# Editing an antibody against an SCP domain-containing protein

The starting design is an antibody Fv, a pair of heavy and light variable domains, set against an SCP domain-containing protein from Betaproteobacteria. All structures and outcomes here are computational predictions from a structural model, likely but not verified by any measurement.

Target: MNHRIAPVTLAFFSAIAVAQDRPRSADEQLIRMVNAYRVEQGLNPVASSPSLTQVAVDHVKDLERMPPNGQCNNHSWSSAGDWTSCCYTADHAQARCMWDKPREITGGVYRGNGYEIAHHGSGVTPETALRGWQSSSGHNSVIVNNGKWADVHWKAIGAAVSEHYAVVWFGKEADPAIGR

Starting design: VH: EVQLQQSGPELVQPGASVKISCKTSGYSSDYYNYHWVKQSHGKSLEWIGGILYYTGITSYKQSFKDKATLTVDKSSSTAYMELNSLTSEDSAVYYCATNRHRYWGQGTLVTVSA VL: DILLTQSPAILSVSPGERVSFSCRASQSIRNYLHWFQQRINGSPRLLIEYADKLASGIPSRFSGSGSGTDFTLTINSVESEDIADYYCQQVNQLPFTFGSGTKLEIK

Folding the sequences together gives this model.
């Protein structure tokens, strides 16, 4: 009820379409901030991927509509959308679900594996999500290619931000949709 | 329950164009991604191409690359396929379907008059 | 393009019999294979997704098996409403392709 103030409803426009501080959205801002952080760490920026952003957008939409619970963490996908559902658990037994999502969601356009970092909170912004990931050694290692990610070279990045979630998707293959 | 409603049958002359619509309704009115399939009378199904709703990314079978154009209208949850330069070989039923092919439209018969 | 070969072209069985449909891919498609039913004048109907997952609302008499290149759709006990054409489709890579179909007839 975000100050829909009046019981007599006048849904408004387009507040979304006009938000200057929501630049090409928070999604694009999150990608820029992750890349700026990578550059600060001496790494190359990762090319923005429309395909992986499609995956990210679908996932935050699902997370908002059908929040996971119990042992199913925020890498989980519900059965409510046009995708294969899975309960992603902390032991990563369902890693195939994550890896296969780009191919599944993009209908074969992006065929490489996908790798997600996820953030949950109230009033999520690109800034709060990145700060959260930076303070988590596991998430930070994905972003800056440390630890078990040291031999990985990200070639594609996508992101989405919603009211309670932010996700970033990385891929090891270039997105064939870049540049069209 | 997701439903795909296609526009009605088309009877057109050779050389014309036709634009078929596919409107999605149900659980999510902003249904995501579409594929289009051709079925000539008495024959198997042939994938034409697909479109990602949010980004507009398209893919086409090579034989349809210059024949079909796929678009989406995000605000109306409607996908479109335009077929150009029609010949009798284009006479067929055309289906839209969701990305996982779970839901299909009822089909649109296109007849290119001799 | 990945070729899907369906055999036989026609299956003719009596009600209550078990029937199997074969689909073979020209290269490995892992489990990225769907099965569809199409009744006369109807749209394709998804029966099995990803080789062996029963689609929502499909009777349990339908099942799928296989991986790699060889796939099977099975109807445990055929019913009269199962008269239809059956198609396999690979979704492993673009362009997506369909088999030529198997027609099921009930005696």
């Amino acid at each position: 009820m975000n100050h829909r103030i009046a019981p007599v409803t006048l849904a408004f426009f387009s507040a979304i379409a006009v938000a200057q501080d929501r630049p090409r959205s928070a999604d694009e801002q999150l990608i820029r901030m992750v890349n700026a952080y990578r550059v600060e760490q001496g790494l190359n920026p990762v090319a923005s991927s429309p395909s992986l952003t499609q995956v990210a957008v679908d996932h935050v939409k699902d997370l908002e509509r059908m929040p996971p619970n119990g042992q199913c963490n925020n890498h989980s996908w519900s059965s409510a959308g046009d995708w294969t559902s899975c309960c992603y658990t902390a032991d990563h037994a369902q890693a195939r679900c994550m890896w296969d999502k780009p191919r599944e969601i993009t209908g074969g356009v992006y065929r490489g594996n996908g790798y997600e970092i996820a953030h949950h909170g109230s009033g999520v912004t690109p800034e709060t999500a990145l700060r959260g990931w930076q303070s988590s050694s596991g998430h930070n290692s994905v972003i800056v290619n440390n630890g078990k990610w040291a031999d990985v070279h990200w070639k594609a990045i996508g992101a989405a931000v919603s009211e309670h979630y932010a996700v970033v998707w990385f891929g090891k293959e270039a997105d064939p949709a870049i540049g069209r | 329950e997701v439903q795909l409603q296609q526009s009605g049958p088309e009877l057109v002359q050779p050389g014309a164009s036709v634009k078929i619509s596919c409107k999605t309704s149900g659980y999510s009115s902003d249904y995501y991604n579409y594929h289009w399939v051709k079925q000539s009378h008495g024959k198997s199904l042939e994938w034409i191409g697909g479109i990602l709703y949010y980004t507009g990314i398209t893919s086409y079978k090579q034989s349809f690359k210059d024949k079909a154009t796929l678009t989406v209208d995000k605000s109306s949850s409607t996908a479109y396929m335009e077929l150009n330069s029609l010949t009798s070989e284009d006479s067929a039923v055309y289906y839209c379907a969701t990305n996982r092919h779970r839901y299909w439209g009822q089909g649109t018969l296109v007849t290119v008059s001799a | 393009d990945i070729l899907l070969t369906q055999s036989p072209a026609i299956l003719s069985v009596s009600p209550g019999e078990r029937v199997s449909f074969s689909c073979r891919a020209s290269q490995s498609i892992r489990n990225y294979l769907h099965w569809f039913q199409q009744r006369i004048n109807g749209s394709p109907r998804l029966l099995i997704e990803y080789a062996d997952k029963l689609a929502s609302g499909i009777p349990s008499r339908f099942s799928g098996s296989g991986s790699g290149t060889d796939f099977t759709l099975t109807i445990n006990s055929v019913e009269s409403e199962d008269i239809a054409d059956y198609y396999c489709q690979q979704v492993n890579q673009l362009p997506f392709t369909f088999g030529s179909g198997t027609k099921l007839e009930i005696k």

Numbering runs sequentially along each chain, without an antibody scheme.

The heavy chain makes most of the contacts. In CDR-H1, heavy D30 forms a salt bridge with target R65, and heavy N33 hydrogen-bonds to the backbone of target I105. In CDR-H2, heavy L52, Y54, T55 and I57 cover a patch including target P50, Q54, V57 and V109. In CDR-H3, heavy N99 and R100 meet the target loop carrying D82 and W83. The light chain lies against the target between D100 and R111.

Each mutant is compared with the baseline, the best design so far.

## 1. Heavy D30K + Y32L

This mutant is expected to be a much weaker binder, and the model cannot place it reliably. In the baseline, heavy D30 pairs with target R65 and heavy Y32 rests on target D82. Lysine beside an arginine plausibly turns attraction into repulsion, but losing the aromatic ring may also matter.

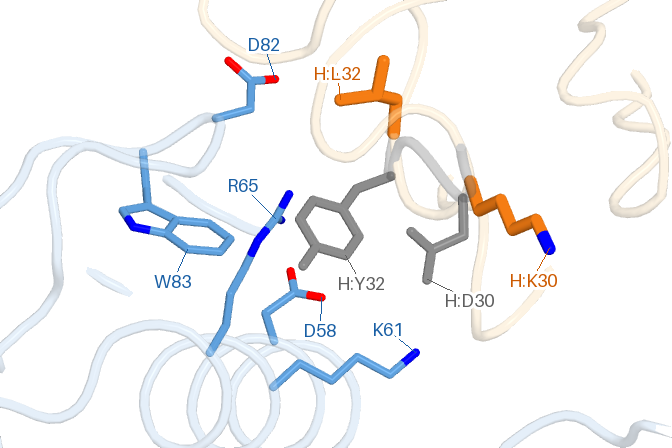
Heavy D30K + Y32L near target K61, R65 and D82, with old side chains gray, new ones orange and target residues blue. Dashes in these pictures mark polar contacts in a single prediction; the text counts only contacts that most of the models share.

## 2. Heavy D30E

Heavy D30E is predicted to leave binding about the same. The longer glutamate keeps no steady contact with target R65, while heavy Y31 gains packing on target K61. The salt bridge itself thus seems dispensable, at least when the negative charge remains. The baseline keeps aspartate.

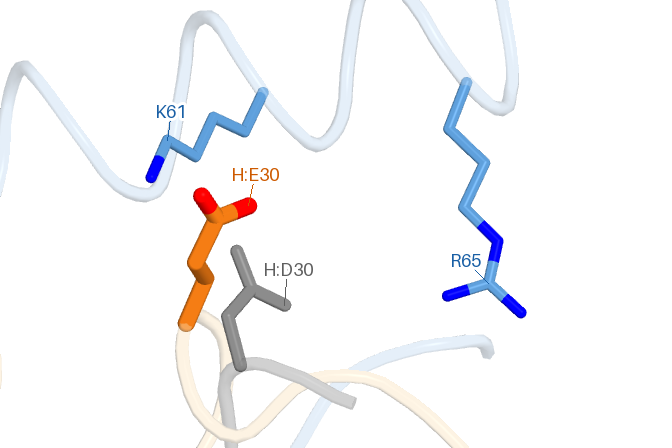
Heavy D30E with target K61 and R65.

## 3. Heavy Y54G

Heavy Y54G is predicted to impair binding severely, leaving no dependable pose. The tyrosine packs on target V57, in a helix, and its backbone hydrogen-bonds to target Q54. Glycine could still make that bond, so the likelier costs are lost packing and a floppier CDR-H2.

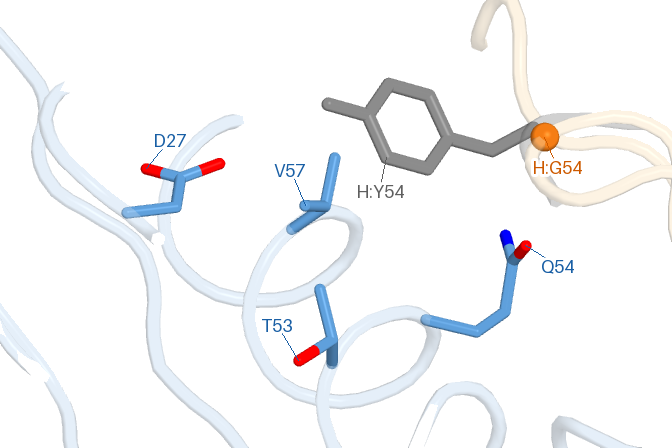
Heavy Y54G with target D27, T53, Q54 and V57.

## 4. Heavy Y54D

With heavy Y54D, the design is far less likely to bind, by the model, and its position is uncertain. Aspartate puts a small charged group where a ring covered the hydrophobic target V57. Together with glycine, this suggests that the site needs a broad, largely nonpolar side chain.

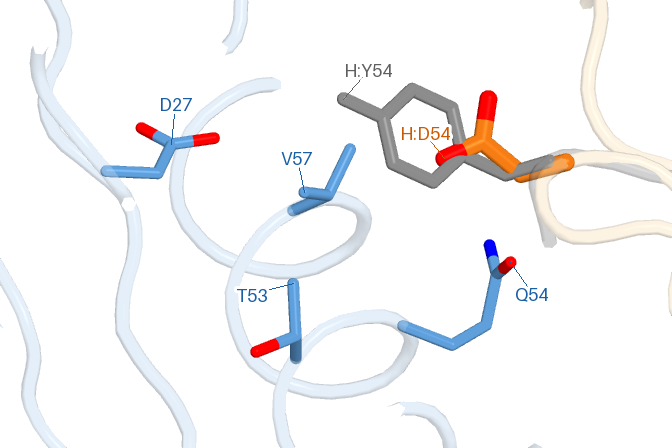
Heavy Y54D with target D27, T53, Q54 and V57.

## 5. Heavy N33R

Heavy N33R is predicted to weaken binding sharply, and no convincing complex emerges. The compact asparagine hydrogen-bonds to the backbone of target I105. Arginine can donate hydrogen bonds too, but is probably too long to do so in the same space.

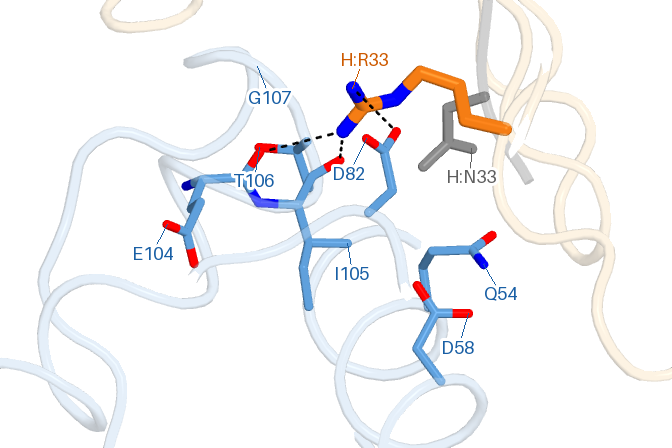
Heavy N33R with target Q54, D58, D82 and I105.

## 6. Heavy L52R + Y54F

A much weaker binder is expected from this pair, which the model cannot seat with confidence. Heavy L52 packs against target Q54 and T106, where arginine would add both length and charge. Phenylalanine keeps the ring that covers target V57, making L52R the likelier cause, though neither edit is tested alone.

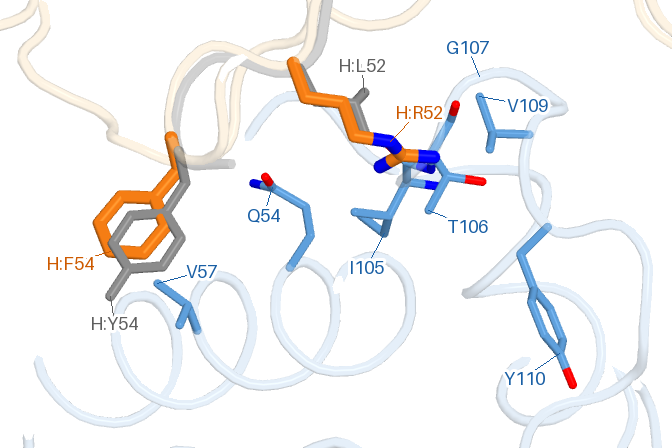
Heavy L52R + Y54F, laid onto the earlier design's pose, with target Q54, V57 and T106.

## 7. Heavy S28N + T55S

These edits are predicted to improve binding. Heavy S28 hydrogen-bonds to target R65, whereas the new asparagine reaches the backbone of target A80. At heavy 55, threonine's packing on target P50 gives way to a hydrogen bond from the serine's backbone to target Q54.

Nearby, heavy D30 and Y31 gain hydrogen bonds with target K61, while light Y32 loses one to target D100. The heavy loops may be settling more closely, but the credit cannot be divided. Both edits enter the baseline.

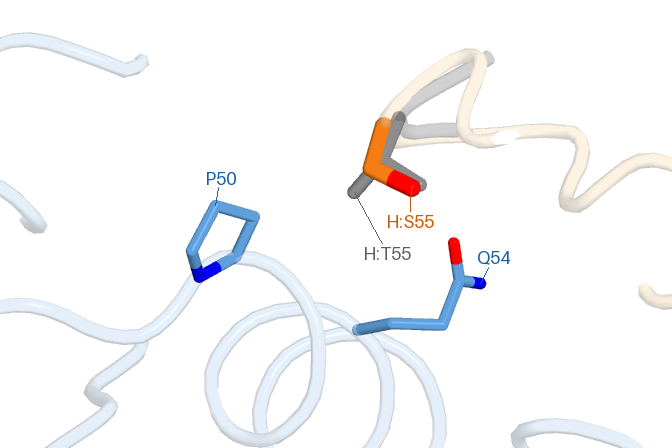
Heavy T55S with target P50 and Q54.

## 8. Heavy L52Y + T98V

The pair is predicted to impair binding greatly, and the pose becomes unreliable. Heavy T98 only grazes target D82, while heavy L52 fits against target Q54 and T106. Tyrosine, like arginine, may be too large there, although valine could also disturb the base of CDR-H3.

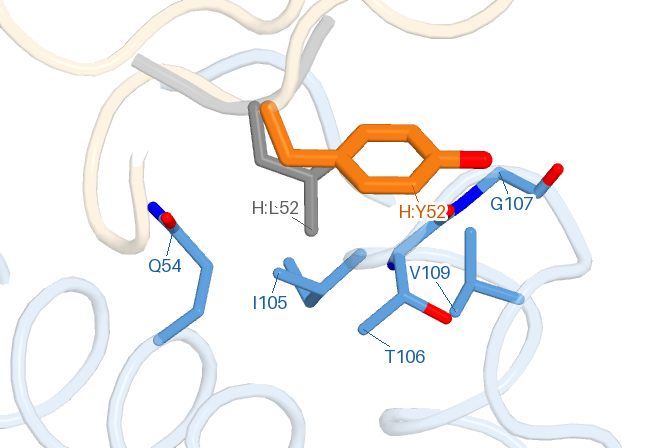
Heavy L52Y, laid onto the earlier design's pose, with target Q54, I105 and T106.

## 9. Heavy Y31H + N99D

By the model, this mutant is far less likely to bind and has no clear placement. Heavy Y31 hydrogen-bonds to the backbone of target K61 and D62 and packs broadly, including on target W83. Histidine is smaller and more polar.

Heavy N99 bonds to the backbone of target E104 and I105. Aspartate cannot donate such bonds, and it brings negative charge near target D82 and E104. Either edit could be responsible.

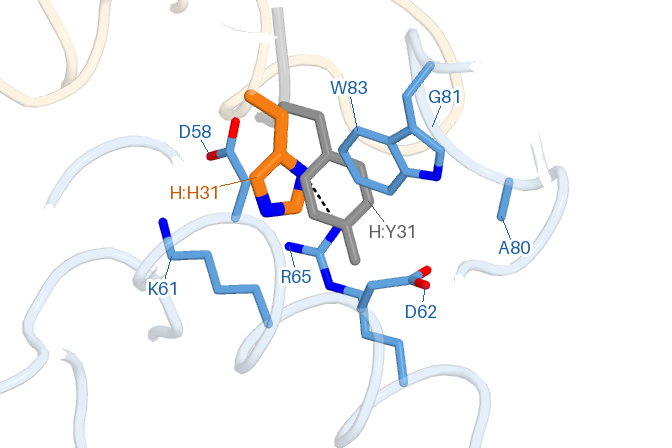
Heavy Y31H with target K61, D62, R65 and W83.

## 10. Heavy Y31L

Heavy Y31L is expected to make a stronger binder. Leucine gives up the tyrosine's hydrogen bonds but still packs on target K61, R65 and W83. Heavy D30 and Y53 also lose hydrogen bonds to target K61.

Lost contacts do not readily explain a gain. Perhaps leucine fits better between the tryptophan and the hydrocarbon stems of the basic residues. The edit joins the baseline.

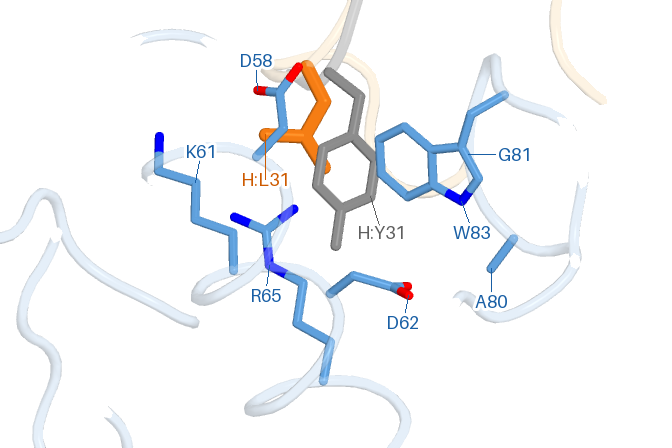
Heavy Y31L with target K61, D62, R65 and W83.

## 11. Heavy N33K + light Y32D

Together these are predicted to weaken binding. Heavy K33 trades the bond to target I105 for a salt bridge with target D58 and a backbone hydrogen bond to target D82. Light D32 loses the tyrosine's packing on target R103.

Heavy Y53 and Y54 also lose hydrogen bonds to target D58 and Q54, respectively. A long side chain at heavy 33 may displace its neighbors, consistent with the arginine result, though the light edit may share the cost.

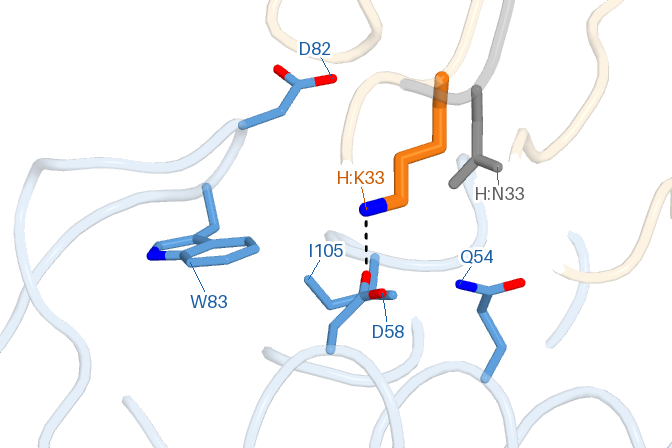
Heavy N33K with target Q54, D58, D82 and I105.

## 12. Heavy D30N + light R30T

This combination is expected to be a far weaker binder, with no trustworthy pose. Threonine removes the positive charge of light R30 near target R103, which in principle should ease repulsion. Asparagine removes the negative charge facing target R65, making it the more plausible cause.

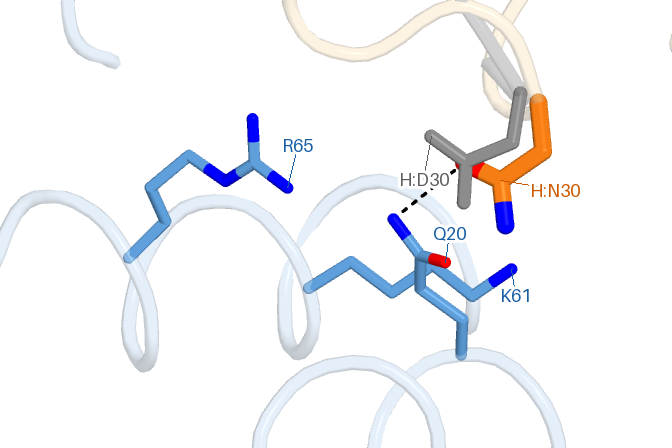
Heavy D30N with target Q20, K61 and R65.

## 13. Heavy D30N + light R30K

Binding is predicted to be greatly impaired here too. Light K30 keeps a positive charge near target R103, and heavy N30 makes no lasting contact. Heavy Y54 gains packing on target T53, but heavy N28, L31 and S55 each lose a contact.

Every mutant lacking an acid at heavy 30 fares badly in the model, while glutamate is tolerated. Charge probably matters there, although each of those mutants carries a second edit.

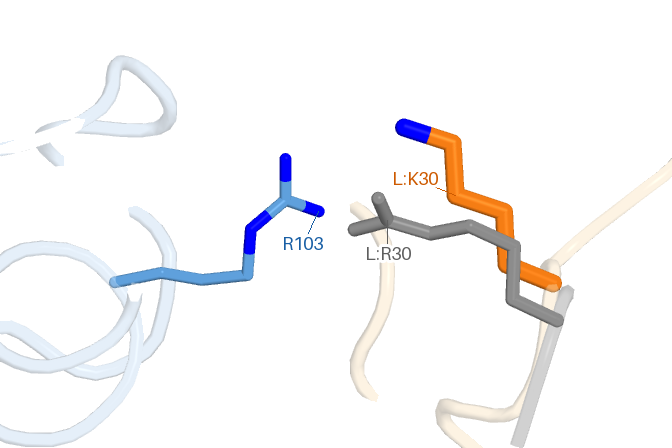
Light R30K with target R103.

## 14. Light Y32I + V91Q

The model finds this mutant about as likely to bind as the baseline. Light Y32 packs on target R103 and light V91 brushes it, but neither replacement holds a steady contact. Heavy N33 gains a hydrogen bond to target Q54 as heavy L52 and S55 lose touch with it. The packing on target R103 appears expendable, and the baseline stands.

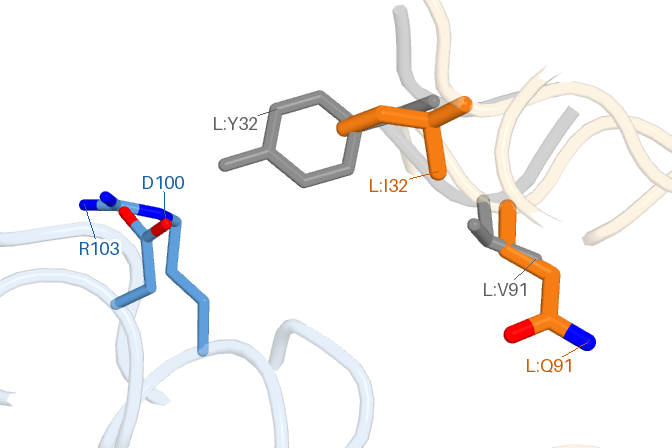
Light Y32I + V91Q with target D100 and R103.

## 15. Heavy N99K + light Y32R

This pair is predicted to strengthen binding. Heavy K99 gives up the bonds to target E104 and I105, reaching the backbone of target S79 instead. It packs on target D82 and retains its own backbone bond to that residue. Light R32 exchanges packing on target R103 for a salt bridge with target D100.

Heavy L31 and Y32 gain packing on target G81, and heavy L31 forms a backbone-to-backbone bond with target D82, though heavy N28 loses its bond to target A80. Both new positive charges sit by target acids, which may explain the shared gain. Both edits enter the baseline.

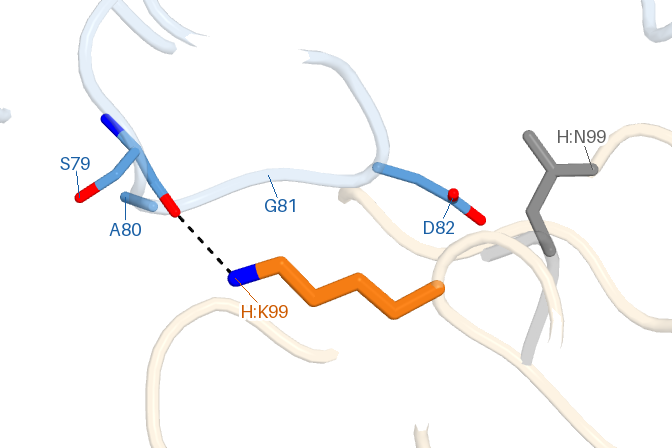
Heavy N99K with target S79, A80, G81 and D82, the old binder laid onto the new pose.

## 16. Heavy Y32F + light R32Y

Predicted binding is essentially unchanged by these edits. Heavy F32 loses the tyrosine's hydrogen bond to the backbone of target A80 but still packs on target G81 and D82. Light Y32 only skims target D100, without the salt bridge. Unless the edits offset each other, neither lost bond is essential, hinting that heavy K99 matters more than light R32. The baseline is kept.

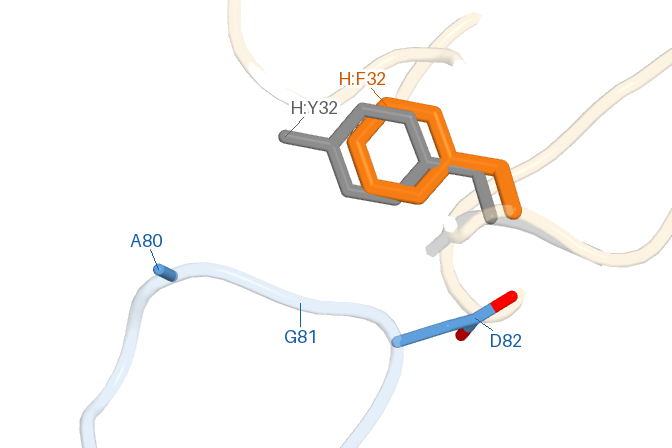
Heavy Y32F with target A80, G81 and D82.

## The final design and what the target wants

The best design is mutant 15, carrying heavy S28N + Y31L + T55S + N99K and light Y32R. It has a confidently modelled interface and is expected to be a much stronger binder than the start.

Final design: VH: EVQLQQSGPELVQPGASVKISCKTSGYNSDLYNYHWVKQSHGKSLEWIGGILYYSGITSYKQSFKDKATLTVDKSSSTAYMELNSLTSEDSAVYYCATKRHRYWGQGTLVTVSA VL: DILLTQSPAILSVSPGERVSFSCRASQSIRNRLHWFQQRINGSPRLLIEYADKLASGIPSRFSGSGSGTDFTLTINSVESEDIADYYCQQVNQLPFTFGSGTKLEIK

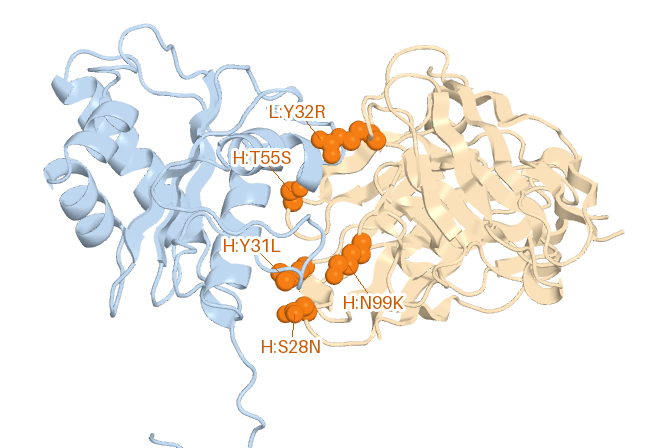
The final complex, target pale blue and binder pale orange, with side chains that differ from the start as orange spheres.

Along the target's helices, the predictions favor an acid at heavy 30 facing target K61 and R65, leucine at heavy 31 against target K61 and W83, and a ring at heavy 54 over target V57. They favor keeping the compact heavy N33 by target I105 and heavy L52 by target Q54 and T106. The small polar heavy N28 and S55 are favored as a pair.

At the target loop from S79 to T84, the model favors backbone hydrogen bonds, an aromatic residue at heavy 32, and positive charge near target D82, supplied by heavy K99 and the unedited heavy R100. Light 32 appears more permissive, with arginine able to pair with target D100.

The predictions argue against glycine or aspartate at heavy 54 and long basic side chains at heavy 33. On the less certain evidence of paired edits, they also disfavor extra bulk at heavy 52, an acid at heavy 99, and loss of the negative charge at heavy 30.